Scientist: The target is a Dabb family protein from Undibacterium: MLGHIAAFSHHVLFCLKRPDSSEDRAQLLAALHALAQIEVVRGMHISLPAAPGHDPVVDRNYDLSLLLFFDSIEDEKTYQSHALHQKFIQENAALLGSVRVFDSFSQNSN

The starting binder is a nanobody: QVQLVESGGGLVQAGGSLRLSCAASGRGFSVPFMGWFRQAPGKERDIVAAINMVYGSTYYADSVKGRFTISRDNAKNTVYLQMNSLKPEDTAVYYCNAWILPEGSGTLYISWGQGTQVTVSS

A model of the two together, with the target as the first chain:
Amino acid sequence: MLGHIAAFSHHVLFCLKRPDSSEDRAQLLAALHALAQIEVVRGMHISLPAAPGHDPVVDRNYDLSLLLFFDSIEDEKTYQSHALHQKFIQENAALLGSVRVFDSFSQNSN
Amino acid sequence: QVQLVESGGGLVQAGGSLRLSCAASGRGFSVPFMGWFRQAPGKERDIVAAINMVYGSTYYADSVKGRFTISRDNAKNTVYLQMNSLKPEDTAVYYCNAWILPEGSGTLYISWGQGTQVTVSS
């Protein structure tokens, strides 16, 4: 049985300015892990696109994924204003070409 | 199409002041984040100051805290950097950075100005 699911999710798909740079990818990956220190973050999943190349319905047009879980949208706003989040954005902006952001409310019954 | 237009750079004596401005010109977008970076010759581009244009929270590099102030004018998609008590080590090309969200888009683009030179003589 699934337990309580956090009420709000924040999902960011990052595209590197230089997608072929293993150094830039490693730097962004390390910086993403530092966001776990922000106390309102209840869960974190950092990932790469799962399979290169074969299933046309799977959107693989990104380089790294960050999926965060919060108890509320208010906690996500606290995350966005947090000094560590600001540091992350500013220190890594030069690595990024674009991002896509998906914010969602849980629809799980409890 | 968005263009970042920087102004306010120049030559100033140590202890002096300059005010930089950067406007994100164009239509059909919003700008949730803006900031200033700088790059001295032979060095990486480093953060100076940034502002969340939605919530107003600010960030400053330790080397500029208490001397530099970032501010915004959301109606003009413009950010300002007031630089006081300038030091020779502040000499660099200053770049405007903006995160751009086109209307109807789910994609946030990171954009850069062409830079403006700040030179602080002793």

Where do they meet?

Colleague: The binder's CDR2 and framework lie against a target helix around Q86, Q90 and A94, while CDR3 runs along the target strand from G97 to R100. Numbering is sequential along each chain, not by an antibody scheme. Every structure and outcome here is predicted, and none is measured. Each trial starts from the incumbent, the best design so far, and only improvements are kept.

Scientist: Binder Y55 grazes target K77, and binder L108 packs against target V99, sharing a backbone hydrogen bond. Is Y55D/L108P likely to make the binder stickier?

Colleague: No, it is predicted to be far less sticky, with no reliable pose. Proline lacks an amide hydrogen and may disrupt strand pairing, though the aspartate could contribute.

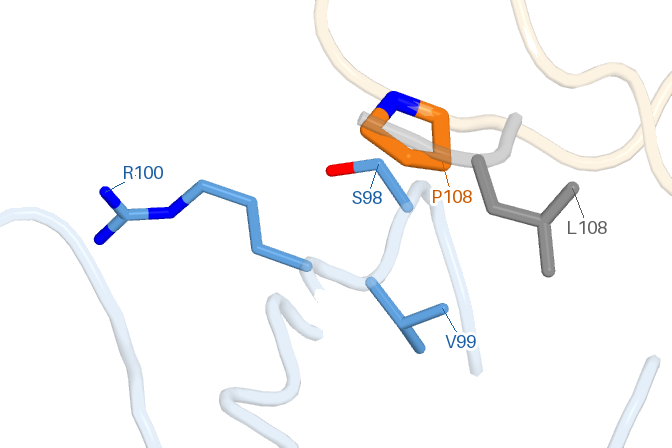
L108P overlaid on the earlier pose by target S98, V99 and R100, with the old side chain gray, the new orange and the target blue. Dashes in these pictures mark polar contacts in a single prediction; the text follows the consensus of the predictions, so the two can differ.

Scientist: Binder S57 hydrogen-bonds to target Q86, and binder Y109 rests on target S98. Is binding worse after S57G/Y109Q?

Colleague: Yes, it is predicted to be worse. Both contacts fade, which probably outweighs new packing between binder F33 and target H85.

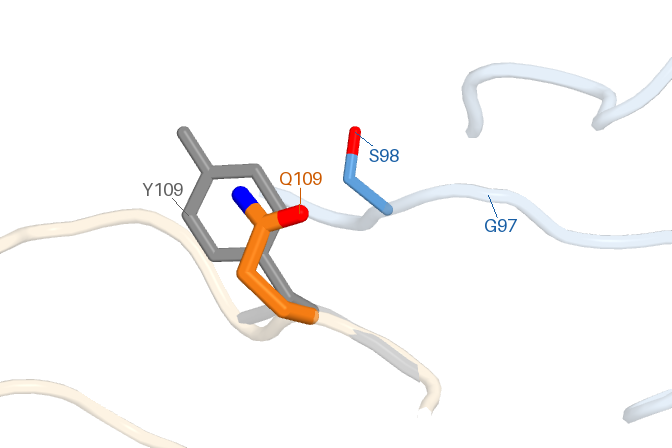
Y109Q beside target G97 and S98.

Scientist: L108G/I110K changes the contact with target V99 and an isoleucine that packs against target L96 and S98, backbone-bonded to G97. How does binding change?

Colleague: Predicted binding erodes sharply, leaving no dependable pose. Glycine may loosen the strand, and lysine brings charge to a greasy contact.

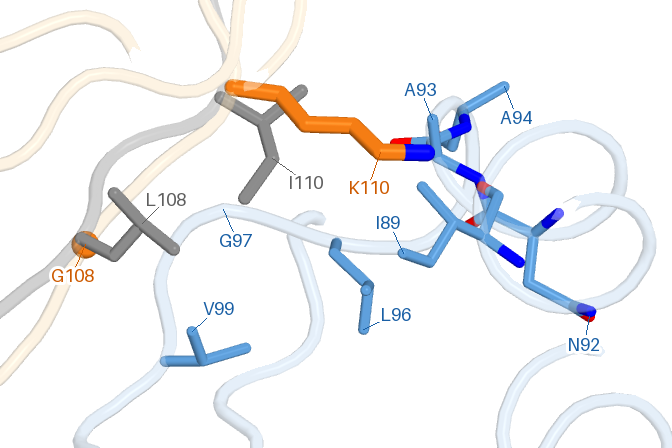
L108G/I110K overlaid on the earlier pose, with target I89, A93, L96 and V99.

Scientist: Binder G106 skims target V99 to V101. Up, down or flat for G106V/L108F?

Colleague: Far down in predicted binding, with no credible pose. Both residues grow, possibly crowding the target strand.

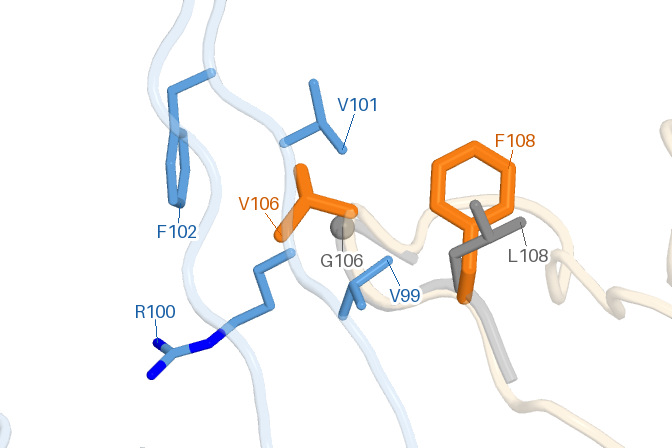
G106V/L108F near target V99 to F102.

Scientist: Y55R/Y109L replaces the tyrosines by target K77 and S98. What happens to complex formation?

Colleague: It is predicted to be strongly disfavoured. Without a trustworthy pose, contacts cannot explain why.

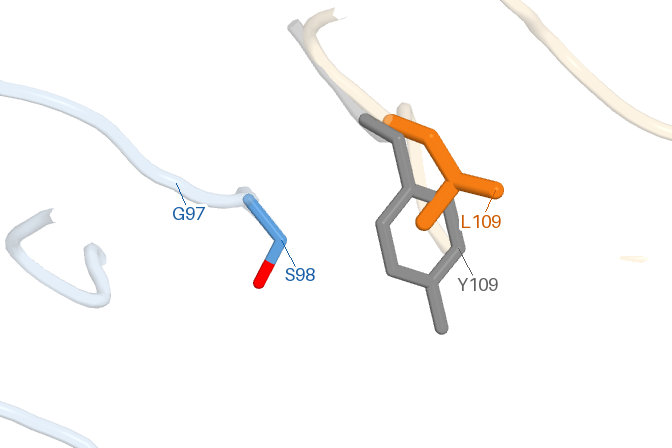
Y109L beside target G97 and S98.

Scientist: Is L108E/I110V, at the contacts with target V99 and L96, likely to be stickier?

Colleague: No, far less sticky in the prediction, and the pose is uncertain. A charge and a shorter side chain may both weaken hydrophobic packing.

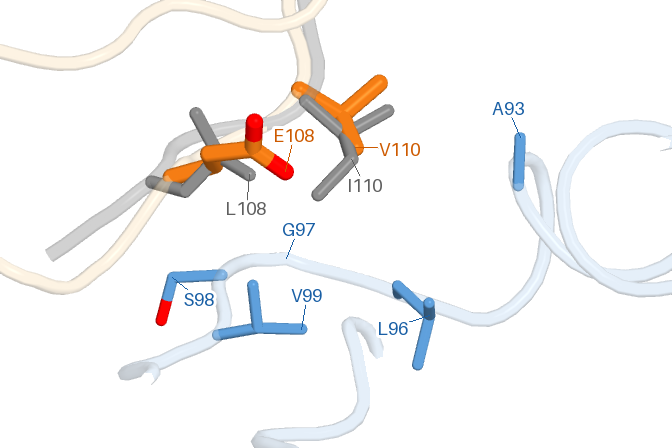
L108E/I110V overlaid on the earlier pose, with target A93 and L96 to V99.

Scientist: Binder F33 has no steady contact, while binder I110 sits against target L96. Is F33A/I110L worse than the incumbent?

Colleague: Yes, it is expected to bind far worse, with no settled pose. Leucine's different branching may fit poorly, or alanine may leave the binder's loops less supported.

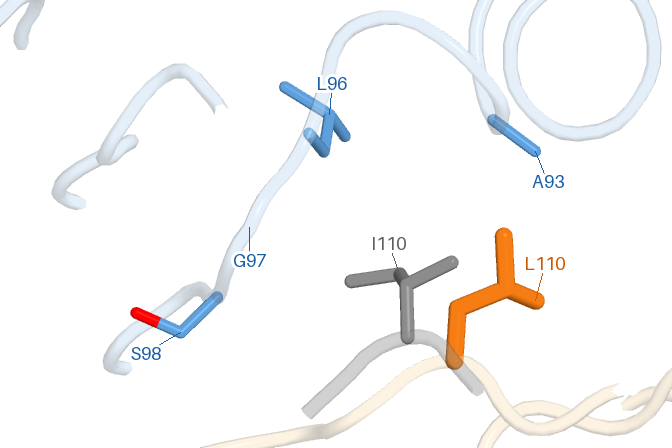
I110L among target A93, L96, G97 and S98.

Scientist: P32Y/F33L changes neighbouring CDR1 residues, neither in steady contact with the target. What does it do to binding?

Colleague: It boosts predicted binding, and both mutations enter the incumbent. Binder Y32 hydrogen-bonds to target Q80, and binder L33 brushes target I89 and Q90. Tyrosine's reach plausibly brings CDR1 into the interface, but either mutation could be responsible.

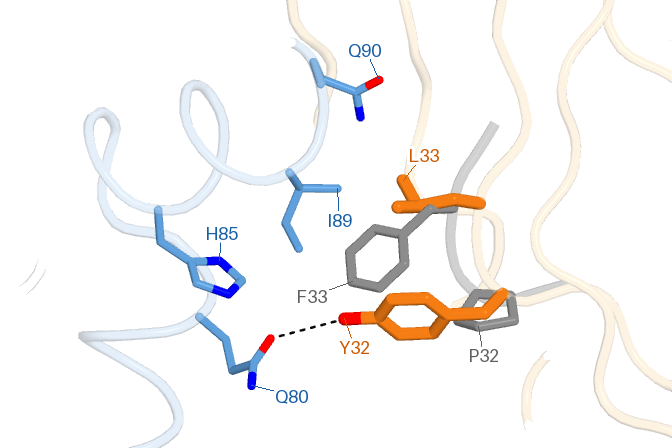
P32Y/F33L with target Q80, H85, I89 and Q90.

Scientist: L108V/Y109H alters the residues lying against target V99 and S98. Up, down or flat?

Colleague: Predicted binding goes up, so both are kept. Binder V108 retains the backbone bond and packing with target V99, while binder H109 only skims target G97 and S98. Valine's preference for strands may steady the pairing, though its effect is not separated from histidine's.

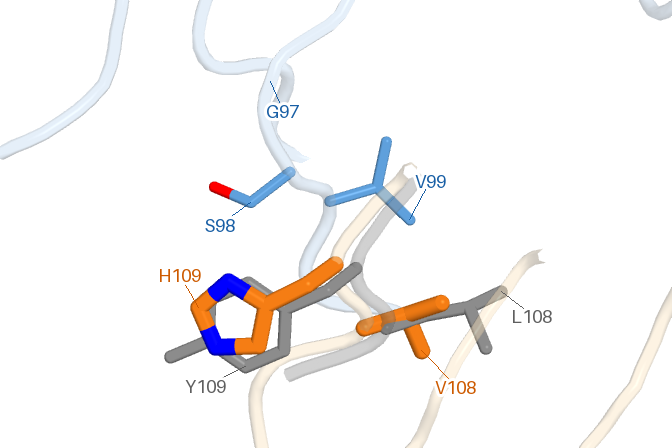
L108V/Y109H along target G97, S98 and V99.

Scientist: Binder Y59 lies against target Q86 and Q90, and binder I110 now packs across target L96 to S98. How does Y59F/I110M affect complex formation?

Colleague: It is predicted to be heavily disfavoured, without a reliable pose. Flexible methionine may fit less snugly, and the lost tyrosine hydroxyl may matter beside the glutamines.

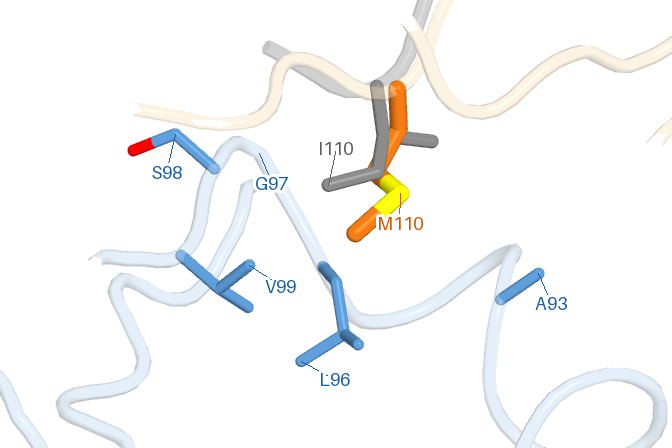
I110M with target A93 and L96 to V99.

Scientist: G106Y/I110V changes a light contact with target V99 and R100, plus that same isoleucine. Likely stickier?

Colleague: No, it is modelled as far less sticky. Binder Y106 makes only glancing contacts. Binder V110 keeps its backbone bond but loses packing with target S98, so the missing methyl may matter, even though binder W99 gains target A93 and V99.

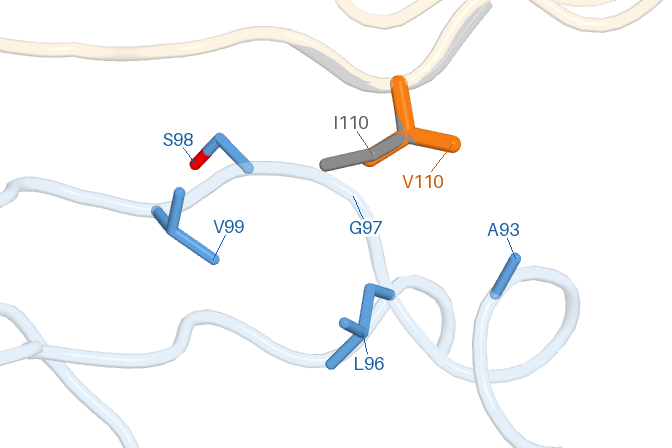
I110V with target A93 and L96 to V99.

Scientist: Binder N97 grazes target A93. Is binding worse with N97E/I110L, which also alters the contact with target L96?

Colleague: Yes, far worse by prediction, with no convincing pose. Glutamate may be poorly solvated there, and leucine's shape is again suspect.

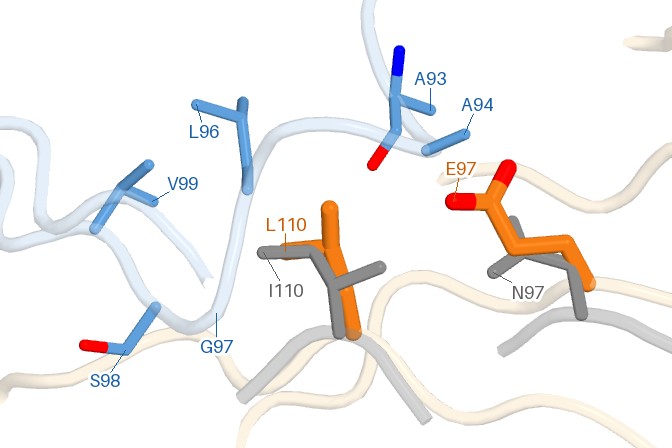
N97E/I110L near target A93, A94 and L96 to V99.

Scientist: Binder L33 brushes target I89 and Q90, and binder T107 skims target S98 to R100. How does L33G/T107I change binding?

Colleague: It greatly erodes predicted binding. Binder I107 packs against target R100, and binder A50 and Y55 gain contacts, but binder G33 has no steady partner. Those gains do not explain the drop; perhaps glycine leaves CDR1 too loose.

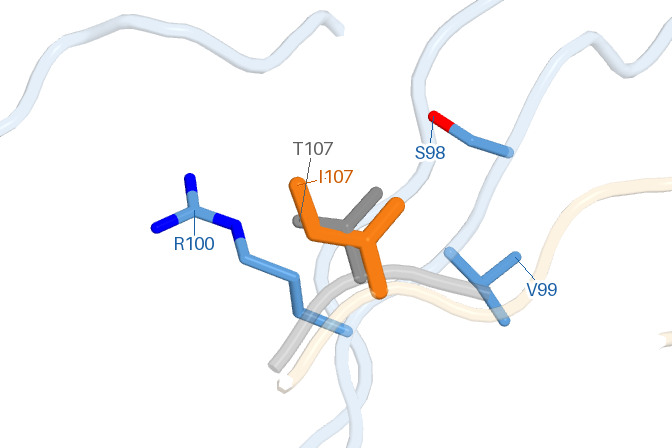
T107I beside target S98, V99 and R100.

Scientist: N97H/G106H changes light contacts with target A93, V99 and R100. Up, down or flat?

Colleague: Down, in the prediction. Both histidines stay marginal, while binder F37 shifts from target Q90 to A93. The added bulk may nudge the binder along the helix.

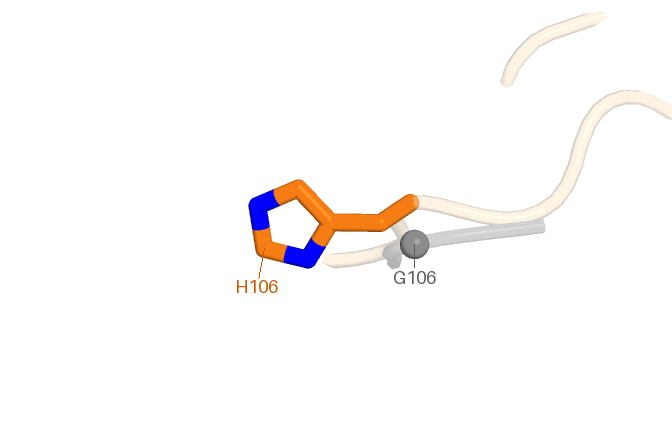
G106H, with no target residue close enough to draw.

Scientist: Binder A50 now only grazes target Q90, and binder I110 covers target L96 to S98. What does A50G/I110T do to complex formation?

Colleague: It is predicted to be disfavoured. Binder T110 keeps the bond to target G97 and adds one to the L96 backbone, but packs only against L96. Binder L33 and Y59 gain contacts, while binder F37 loses target Q90. The new bonds apparently cannot replace lost packing, though glycine may also cost something.

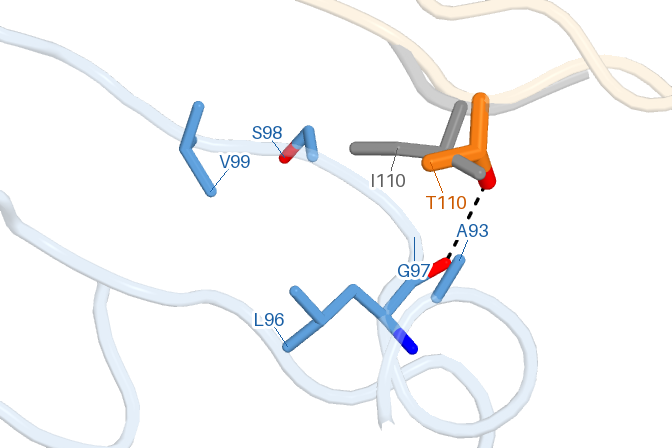
I110T with target A93 and L96 to V99.

Scientist: Is T107E/I110Y, changing residues by target R100 and L96, likely to be stickier?

Colleague: No, it is expected to be far less sticky, and no clear pose emerges. Glutamate could in principle pair with the arginine, but tyrosine may be too large for its spot.

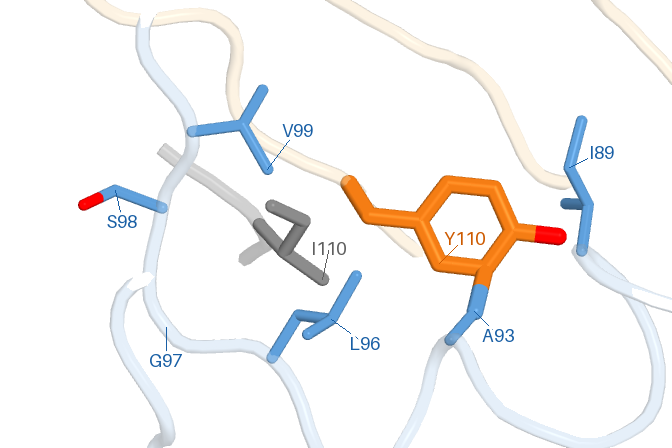
I110Y with target I89, A93 and L96 to V99.

Scientist: Binder Y32 now touches target Q80 only lightly, while binder I110 still meets target L96. Is Y32L/I110H worse?

Colleague: Yes, predicted binding is far worse, with no dependable pose. Leucine's side chain cannot hydrogen-bond, and histidine's polar ring probably substitutes poorly for isoleucine.

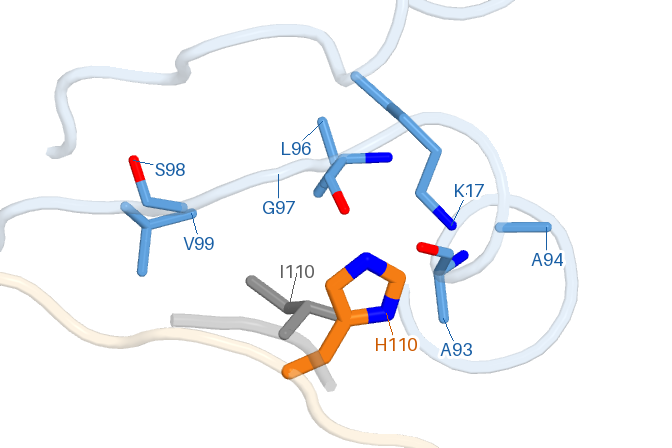
I110H with target K17, A93, A94 and L96 to V99.

Scientist: How does G106T/I110L, beside target R100 and L96 respectively, change binding?

Colleague: Computed binding erodes severely, and the pose is unresolved. I110L fares this way with each partner mutation, which suggests that hydrophobicity alone is insufficient.

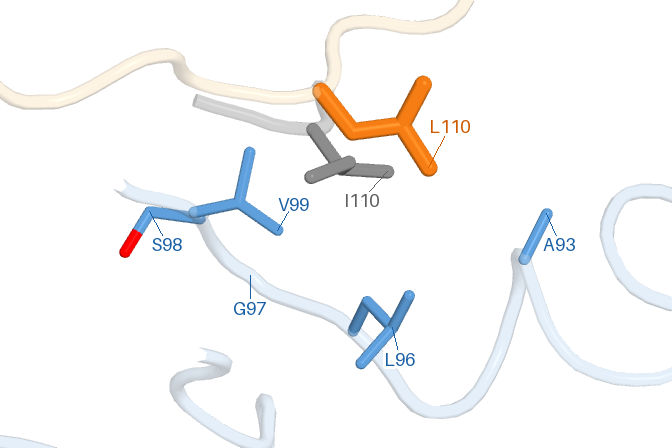
I110L with target A93 and L96 to V99.

Scientist: Binder S57 now lacks a steady contact, and binder Y59 rests on target Q86 and Q90. Up, down or flat for S57H/Y59H?

Colleague: Predicted binding is down. Binder H57 finds no steady partner, and binder H59 packs only against target Q90. The smaller ring probably cannot span both glutamines.

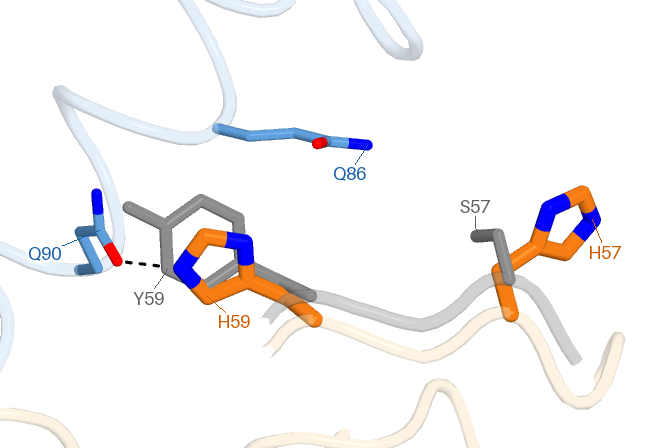
S57H/Y59H beside target Q86 and Q90.

Scientist: Which design is best overall?

Colleague: The one carrying P32Y/F33L/L108V/Y109H. It is predicted to bind better than the start, with moderate confidence in its interface: QVQLVESGGGLVQAGGSLRLSCAASGRGFSVYLMGWFRQAPGKERDIVAAINMVYGSTYYADSVKGRFTISRDNAKNTVYLQMNSLKPEDTAVYYCNAWILPEGSGTVHISWGQGTQVTVSS

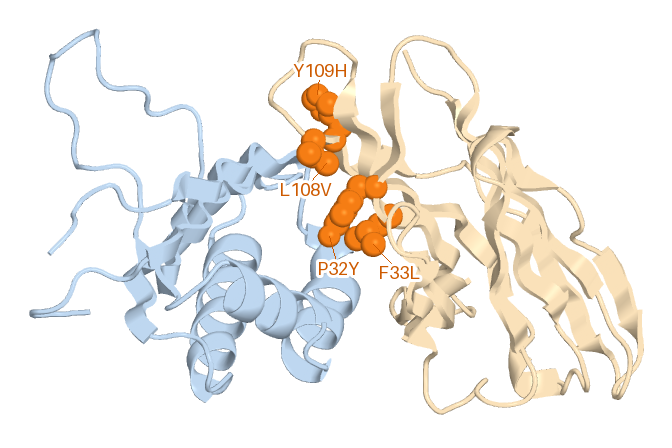
The final complex, with the target pale blue, the binder pale orange and the mutated side chains as orange spheres.

Scientist: What does this target want from a binder?

Colleague: The predictions favour a CDR3 that pairs with the target strand, through backbone bonds from binder V108 to target V99 and from binder I110 to target G97. Position 108 suits an aliphatic residue, valine or leucine, and 110 suits isoleucine. Every replacement at 110 loses, although each comes with a second mutation.

Around that pairing, they favour large aromatic or hydrophobic side chains: binder W99 on target I89 and L96, binder W112 on target A94, binder F37 and I47 on target Q90, and binder Y59 across target Q86 and Q90. Of these, only Y59 is varied. In CDR1, they prefer Y32 together with L33.

With the caution that paired mutations share the blame, they argue against proline, glycine, glutamate or phenylalanine at binder position 108, anything larger than glycine at 106, very small residues at 33, and trading close packing at 110 for an extra hydrogen bond.